# Substitutions in a nanobody against an Enterococcus PqqD family protein

The target was a PqqD family protein from Enterococcus.

Target sequence: MRLNGELAYEKLGNDLYLSLNDEIYLLDNEVSIYIFELLKTNVALSHVKEKVLIRFADSGDYSNEEKEKYITEFISDLINNQILLQDQVNQ

Starting nanobody (VHH), numbered sequentially along the chain: DVQLVESGGGLVHPGGSLRLSCAASGRTSGIKRSGWFRQAPGKDREFVAAIKASSGSTYYADSVQGRFTISRDNDKNSVYLQMNSLKPEDTAVYYCAATLDDDDDPPPLYKFYWGRGTQVTVSS

Predicted structure:
């Protein structure tokens, strides 16, 4: 997985602004911003999931299942908006 | 949905001032961030200023820091951009923008709503 090469982004205070295809998006959540930072390094999705669960393991408010659902939904949103691109695997 | 209407654009000499207004209507109670972006001819749309609805905290692009001031009037559901010490480089269409918070099932990724824009021209 990799970020779209046309994506522009800028951190302003505790907010991360994303720009792509004449659209602007906001990330204002620590977990979503951390996920985005990992995706800049072109890591595999399974590795992102593992790192997020370790980094936020001390968060007592949510189960690991709830955290995994959040990660999955966020990644899906990034893909649906073409912010994150998936590599195709030929058979 | 929210609807945003900009006003206050125009022609001004270098060193002059303008005040832009953005009136919001519709689902204004859910606004999470309000802000201003601008687009010069042949350039990408760029961030100018933002204000956080919950705290009133403000943020500015480096190119406008100290010259532009964003503010909000909750009674009028309006956001303002005071632009001082204007330069030719500030010439652009200025867009009001806002994001909404959906409490029922909030998305992790918040998309901005846009006004139609107001032209600001700084020329001698």
């Amino acid at each position: 997985m990799r970020l779209n090469g046309e994506l522009a982004y800028e951190k302003l205070g505790n907010d991360l602004y994303l720009s792509l295809n004449d659209e602007i998006y906001l990330l204002d959540n620590e977990v979503s911003i951390y996920i985005f930072e990992l995706l800049k390094t072109n890591v595999a999705l399974s590795h992102v999931k593992e790192k997020v669960l370790i980094r936020f393991a001390d968060s007592g408010d949510y189960s690991n299942e709830e955290k995994e659902k959040y990660i999955t939904e966020f990644i899906s949103d990034l893909i649906n908006n073409q912010i994150l691109l998936q590599d195709q695997v030929n058979q | 949905d929210v609807q945003l209407v900009e006003s206050g654009g125009g022609l001004v000499h270098p060193g002059g001032s303008l005040r832009l207004s953005c009136a919001a209507s519709g689902r204004t109670s859910g606004i999470k961030r309000s802000g201003w972006f601008r687009q010069a001819p042949g350039k990408d749309r760029e961030f100018v200023a933002a204000i956080k609805a919950s705290s009133g905290s403000t943020y500015y692009a480096d190119s406008v820091q100290g010259r532009f001031t964003i503010s909000r009037d909750n009674d009028k559901n309006s956001v303002y951009l005071q632009m001082n010490s204007l330069k030719p480089e500030d010439t652009a269409v200025y867009y009001c923008a806002a994001t909404l918070d959906d409490d029922d099932d909030p998305p992790p990724l918040y998309k901005f709503y846009w006004g139609r824009g107001t032209q600001v021209t700084v020329s001698s």

All structures were predicted, and every change in binding was computed from them rather than measured.

## Round 1: Lys111Glu/Phe112Val

With Lys111Glu/Phe112Val in CDR3, computed binding fell sharply, and the starting design remained the incumbent. Lys111 had formed a salt bridge with target Glu23, while Phe112 had covered target Tyr17, Ile24, Tyr25 and Leu26. The variant could not be placed reliably. Charge repulsion and the loss of a broad aromatic surface were both plausible causes.

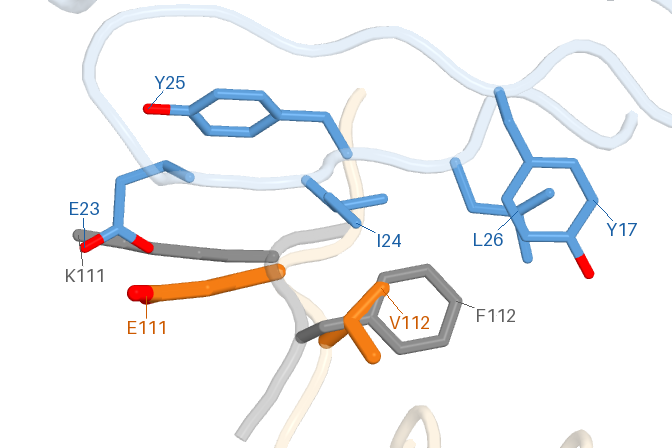
Lys111Glu/Phe112Val, with old side chains in gray, new ones in orange, and target Tyr17, Glu23, Ile24, Tyr25 and Leu26 in blue. Only one of the repeated predictions is pictured each time, with dashes for its possible hydrogen bonds; some don't hold up in repeat predictions, and the text doesn't count them.

## Round 2: Pro106Arg/Pro108Val

Pro106Arg/Pro108Val ranked higher and became the incumbent. In CDR3, Pro106 had made no lasting contact, whereas Arg106 lay against target Tyr70. Pro108 had rested on target Tyr70 and Phe74, but Val108 only grazed the surface. Between them, the unchanged Pro107 gained packing on target Val31, Ser32 and Phe74, although some contacts elsewhere lapsed. Removing the flanking prolines may have let the loop settle against these helical residues.

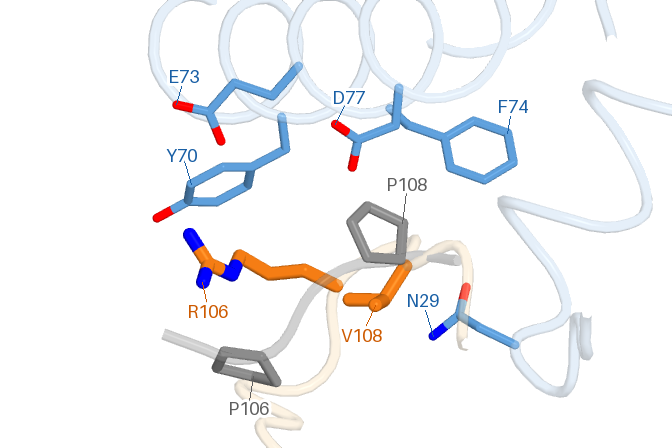
Pro106Arg/Pro108Val beside target Asn29, Tyr70, Glu73, Phe74 and Asp77.

## Round 3: Pro107Lys/Leu109Lys

Pro107Lys/Leu109Lys made the modelled interaction much weaker and was dropped. Pro107 had occupied a largely nonpolar patch, and Leu109 had sat among target Tyr25, Phe74, Asp77, Leu78, Asn81 and Ile83. No dependable pose emerged with the lysines. Burying charge at either site would probably be costly, but their effects could not be separated.

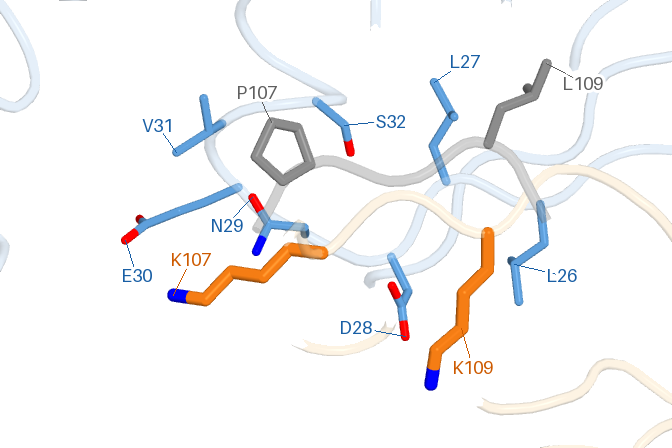
Pro107Lys/Leu109Lys laid onto the earlier design's pose, with target residues Leu26 through Ser32.

## Round 4: Pro107Asp/Tyr110Ile

Computed binding went down with Pro107Asp/Tyr110Ile, so the incumbent stayed. Asp107 kept none of proline's packing on target Val31, Ser32, Tyr70 and Phe74, and binder Arg106 left target Tyr70. Ile110 preserved tyrosine's backbone hydrogen bond and packing with target Leu26. The contacts thus pointed toward position 107, without isolating it.

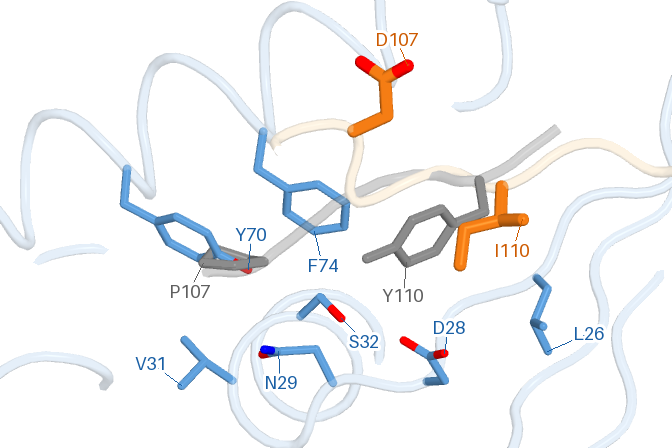
Pro107Asp/Tyr110Ile with target Leu26, Val31, Ser32, Tyr70 and Phe74.

## Round 5: Val108Leu

Val108Leu left computed binding essentially unchanged and was not kept. Like valine, leucine only brushed target Leu26, Leu27, Ser32 and Phe74. The longer side chain apparently found no pocket to fill.

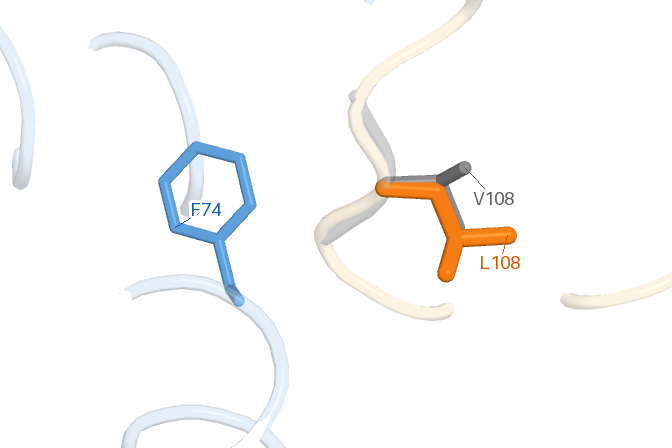
Val108Leu near target Phe74.

## Round 6: Val108Tyr

Val108Tyr ranked about level with the incumbent, and valine stayed. The new ring packed against target Tyr70, where valine had made no firm contact, but binder Pro107 lost target Val31 and Ser32. Gains and losses may have cancelled.

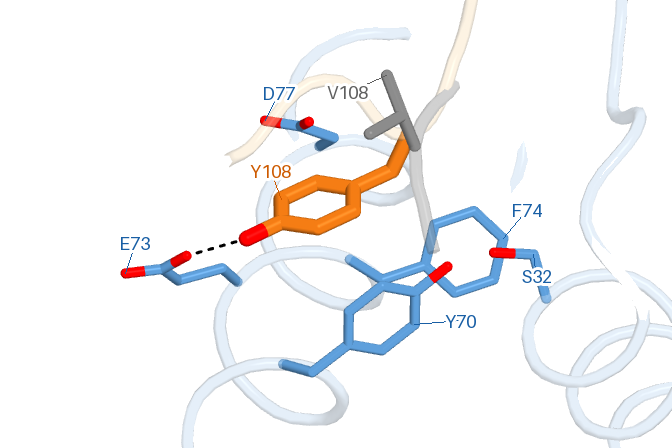
Val108Tyr with target Ser32, Tyr70, Glu73, Phe74 and Asp77.

## Round 7: Leu109Phe

The modelled interaction became far weaker with Leu109Phe, which was discarded. Phenylalanine retained all of leucine's partners and added target Leu27. However, binder Arg106 lost target Tyr70, and binder Pro107 lost target Val31 and Ser32. The bulkier ring seemed to fit only by displacing the preceding stretch of loop.

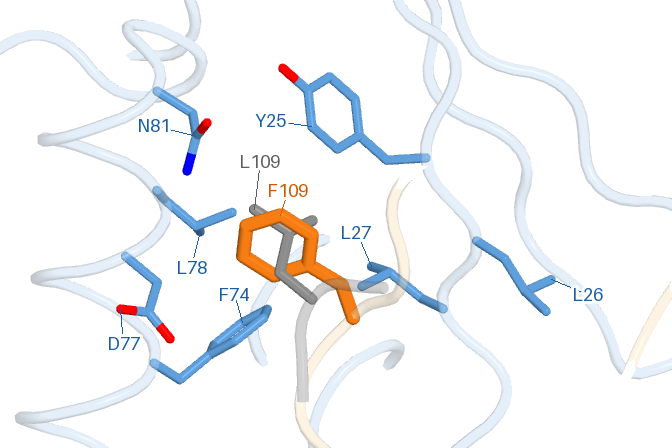
Leu109Phe among target Tyr25, Leu27, Phe74, Asp77, Leu78 and Asn81.

## Round 8: Thr99Leu

Thr99Leu, near the start of CDR3, ranked lower and was set aside. Threonine had packed against target Leu26, which leucine hardly touched. Binder Asp101 also came close to target Asp28, pairing like charges. Leucine's longer shape may have shifted the loop unfavorably, despite added framework contacts with target Tyr17 and Ile24.

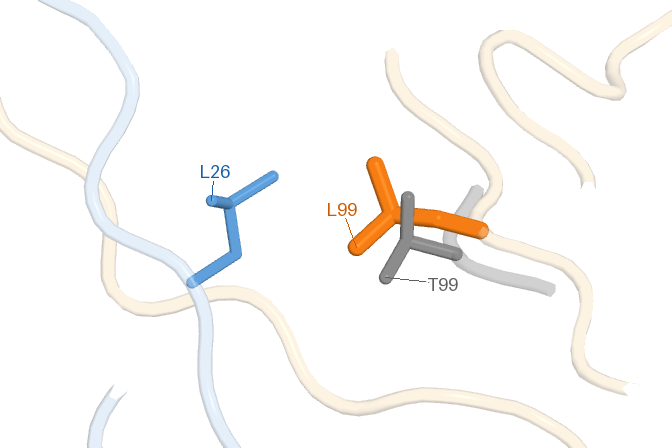
Thr99Leu beside target Leu26.

## Round 9: Asp105Trp/Pro107Gly

Asp105Trp/Pro107Gly lowered computed binding, leaving the incumbent in place. Asp105 had skimmed target Asn29 and Tyr62, and tryptophan found no stable partner despite its size. Gly107 gave up all of proline's packing. Having no side chain, glycine probably left that patch uncovered while also loosening the loop, though Trp105 could have contributed to the decline.

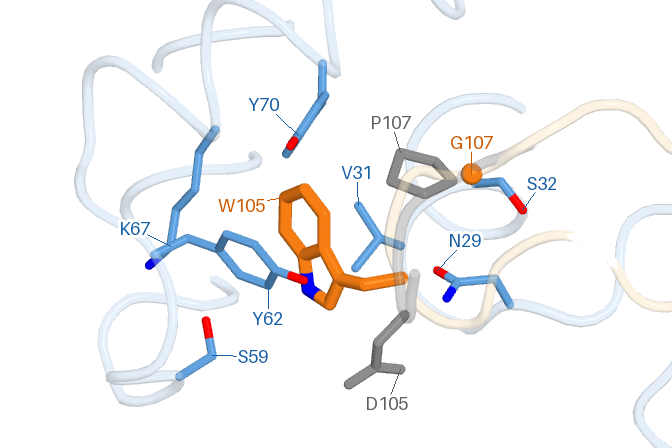
Asp105Trp/Pro107Gly with target Asn29, Val31, Ser32, Tyr62 and Tyr70.

## Round 10: Pro107Asn/Tyr110Met

Pro107Asn/Tyr110Met weakened the modelled interaction and was not carried forward. Asn107 traded proline's contacts for a faint one with target Asp77, and binder Arg106 lost target Tyr70. Met110 held the backbone hydrogen bond and packing with target Leu26 and also reached target Asp28. As in round 4, a polar residue at 107 looked the likelier cause.

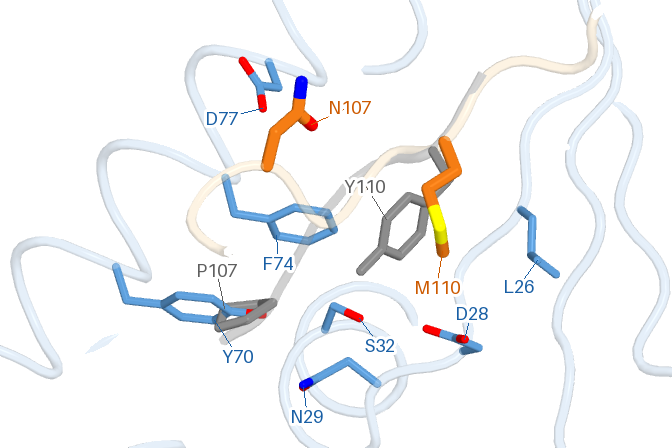
Pro107Asn/Tyr110Met near target Leu26, Asp28, Tyr70, Phe74 and Asp77.

## Round 11: Arg33Leu/Ala50Val

Computed binding went up with Arg33Leu/Ala50Val, giving a new incumbent. In CDR1, Arg33 had formed salt bridges with target Asp15 and Asp28 and packed on target Leu26. Leu33 made only glancing contact with target Asp15, Tyr17 and Leu26. In CDR2, position 50 scarcely reached target Tyr17 before or after.

Elsewhere, binder Pro107 gained target Ile35, and binder Tyr110 gained target Asp28. Salt bridges do not always repay the cost of stripping water from their charges, which may have applied here, but the contacts did not clearly explain the gain.

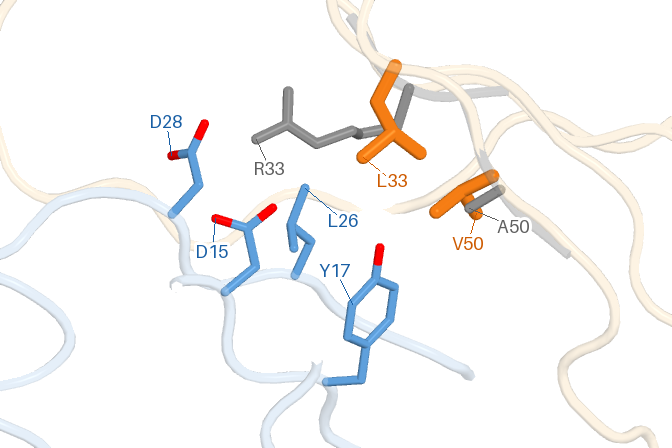
Arg33Leu/Ala50Val with target Asp15, Tyr17, Leu26 and Asp28.

## Round 12: Pro107Leu

Pro107Leu made no appreciable difference to computed binding, and proline was retained. Leucine still packed on target Val31, Tyr70 and Phe74, though no longer on Ser32 or Ile35. Set beside the aspartate, glycine and asparagine variants, this suggested that nonpolar coverage mattered more than the proline ring itself.

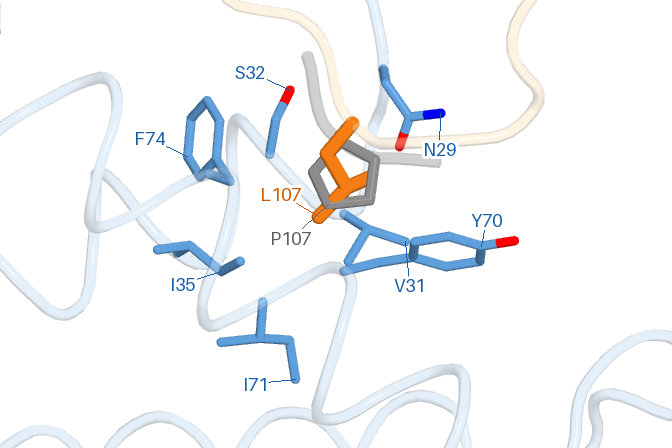
Pro107Leu among target Val31, Ser32, Ile35, Tyr70 and Phe74.

## Round 13: Arg106Pro/Val108Pro

Arg106Pro/Val108Pro ranked far lower and was rejected. Restoring the original prolines removed the contact between position 106 and target Tyr70. Pro108 returned to target Tyr70 and Phe74, while binder Pro107 withdrew from target Val31 and Ser32. This mirrored round 2 and supported the idea that the flanking residues governed how Pro107 sat.

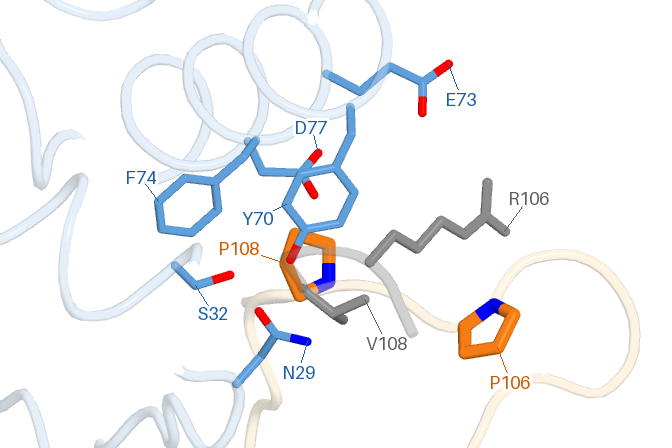
Arg106Pro/Val108Pro beside target Asn29, Ser32, Tyr70, Glu73 and Phe74.

## Round 14: Leu109Tyr

Leu109Tyr sent computed binding steeply down, and the incumbent held. Leucine had fitted between strand residue Tyr25 and helix residues Phe74 and Leu78 of the target; with tyrosine, the binder's placement became uncertain. Together with round 7, this suggested a pocket poorly shaped for aromatic rings, with the hydroxyl perhaps adding a further burden.

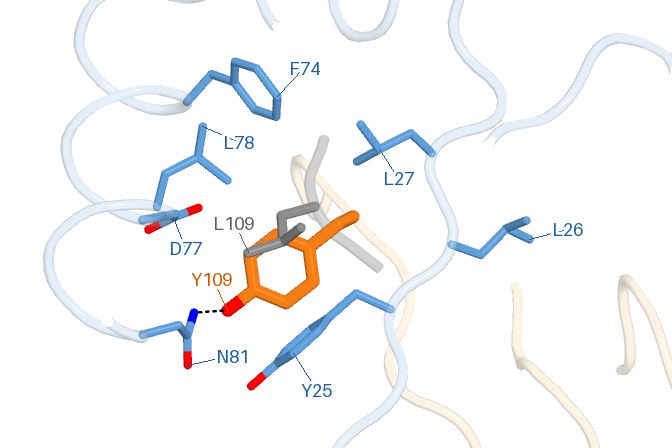
Leu109Tyr with target Tyr25, Leu27, Phe74, Asp77, Leu78 and Asn81.

## Round 15: Thr99Val

The modelled interaction grew stronger with Thr99Val, and the variant became the incumbent. By this stage Thr99 touched target Leu26 only lightly, whereas valine packed against it. Valine keeps threonine's size and branching but replaces its hydroxyl with a methyl group. Given leucine's result in round 8, the site appeared to favor a side chain both nonpolar and compact.

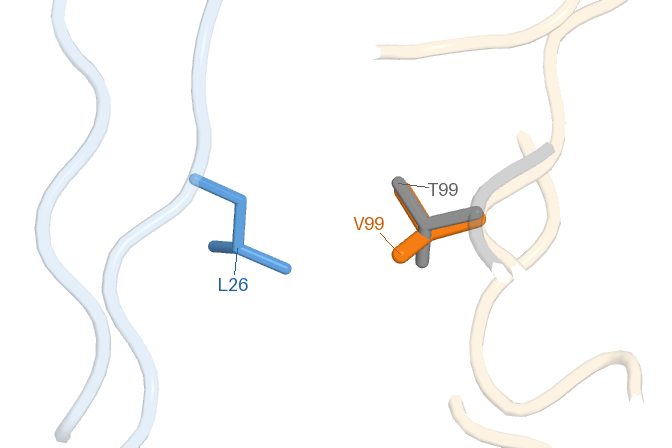
Thr99Val beside target Leu26.

## Round 16: Pro107Gly/Val108Pro

Pro107Gly/Val108Pro ranked lower and was not adopted. Pro108 packed on target Ser32, Tyr70 and Phe74 more firmly than valine had, but Gly107 kept none of proline's contacts. Binder Arg106 also lost its packing on target Tyr70 and a salt bridge to target Glu73. Moving the proline along by one position apparently could not reproduce the arrangement.

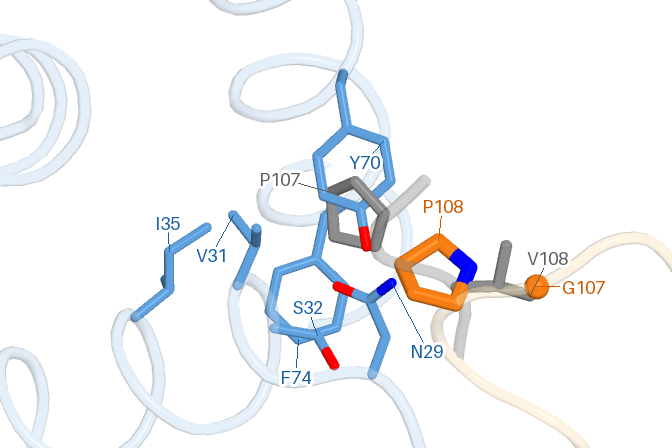
Pro107Gly/Val108Pro with target Val31, Ser32, Ile35, Tyr70 and Phe74.

## Round 17: Val50Ala

Computed binding held about steady with Val50Ala, so Val50 remained. Both side chains merely grazed target Tyr17. The salt bridge from binder Arg106 to target Glu73 disappeared without evident cost. This reversion suggested that Arg33Leu had supplied most of the gain in round 11.

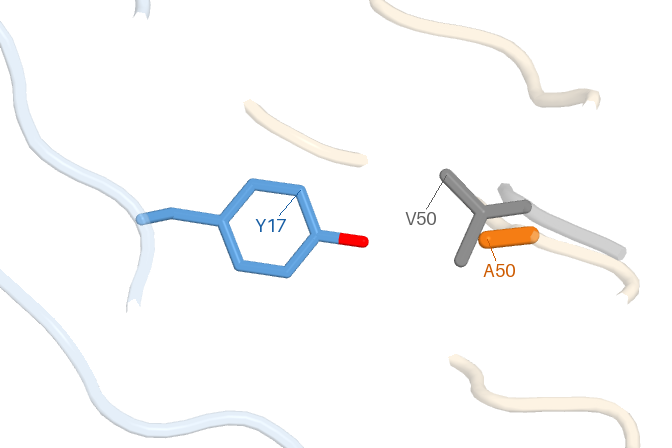
Val50Ala near target Tyr17.

## Round 18: Val108Pro/Phe112Ile

Val108Pro/Phe112Ile greatly weakened the modelled interaction and was dropped. Val108 had made only light contacts, while Phe112 had spanned target Tyr17, Ile24, Tyr25 and Leu26. The variant yielded no trustworthy pose. Other designs with Pro108 had kept a pose and neither variant lacking Phe112 had, which implicated the lost ring, although it was never replaced alone.

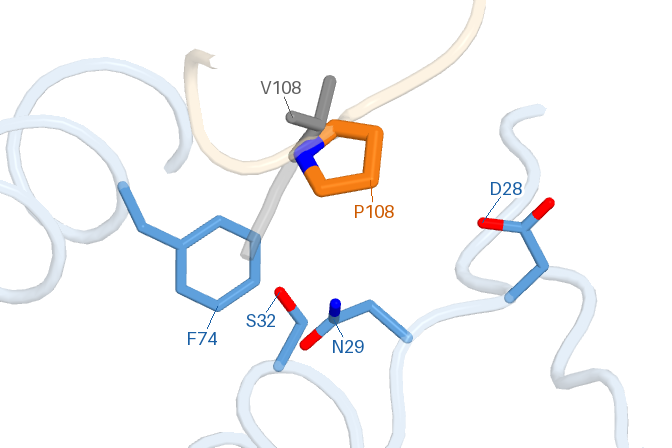
Val108Pro with target Asp28, Asn29, Ser32 and Phe74.

## The final design

The best design came from round 15 and ranked far higher than the start. It carried Arg33Leu/Ala50Val/Thr99Val/Pro106Arg/Pro108Val, and its interface was predicted with confidence.

Final sequence: DVQLVESGGGLVHPGGSLRLSCAASGRTSGIKLSGWFRQAPGKDREFVAVIKASSGSTYYADSVQGRFTISRDNDKNSVYLQMNSLKPEDTAVYYCAAVLDDDDDRPVLYKFYWGRGTQVTVSS

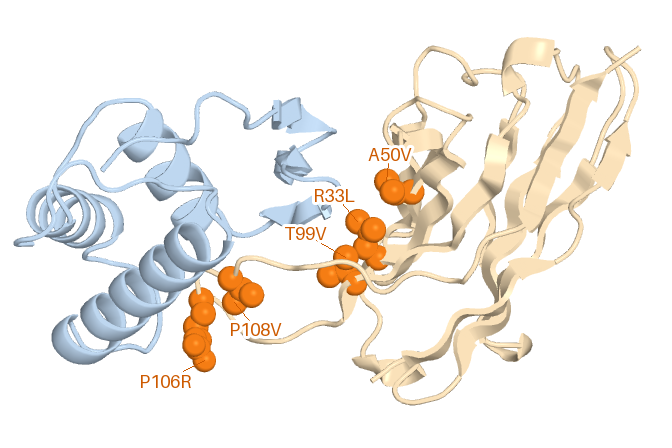
The whole final complex, with the target in pale blue, the binder in pale orange and side chains that differ from the start as orange spheres.

## What this target wants from a binder

The predictions favored a CDR3 that laid well-fitted nonpolar side chains across the target's strands and helices. On the helical side, that meant leucine at binder position 109 and proline or leucine at 107, covering target Val31, Tyr70 and Phe74. Arg106 and Val108 were preferred as a pair over prolines, and position 108 also tolerated leucine or tyrosine.

On the strands, the predictions favored compact Val99 against target Leu26 and, less directly, the aromatic Phe112. Binder position 110 supplied a backbone hydrogen bond to target Leu26 that survived side-chain changes. Leucine appeared preferable to arginine at binder position 33, while alanine and valine served equally at 50.

Untested contacts surrounded this core. Binder Phe37, Arg45 and Trp114 met target Ile24, binder Phe47 and Tyr59 met target Leu12, and binder Lys32 and Lys52 formed salt bridges with target Asp28 and Asp15, respectively.

The clearest things to avoid in the binder, by these predictions, were phenylalanine or tyrosine at 109, leucine at 99, and prolines at both 106 and 108. Paired substitutions also argued against glycine or polar residues at 107, lysine at 109, glutamate at 111 and smaller aliphatic residues at 112.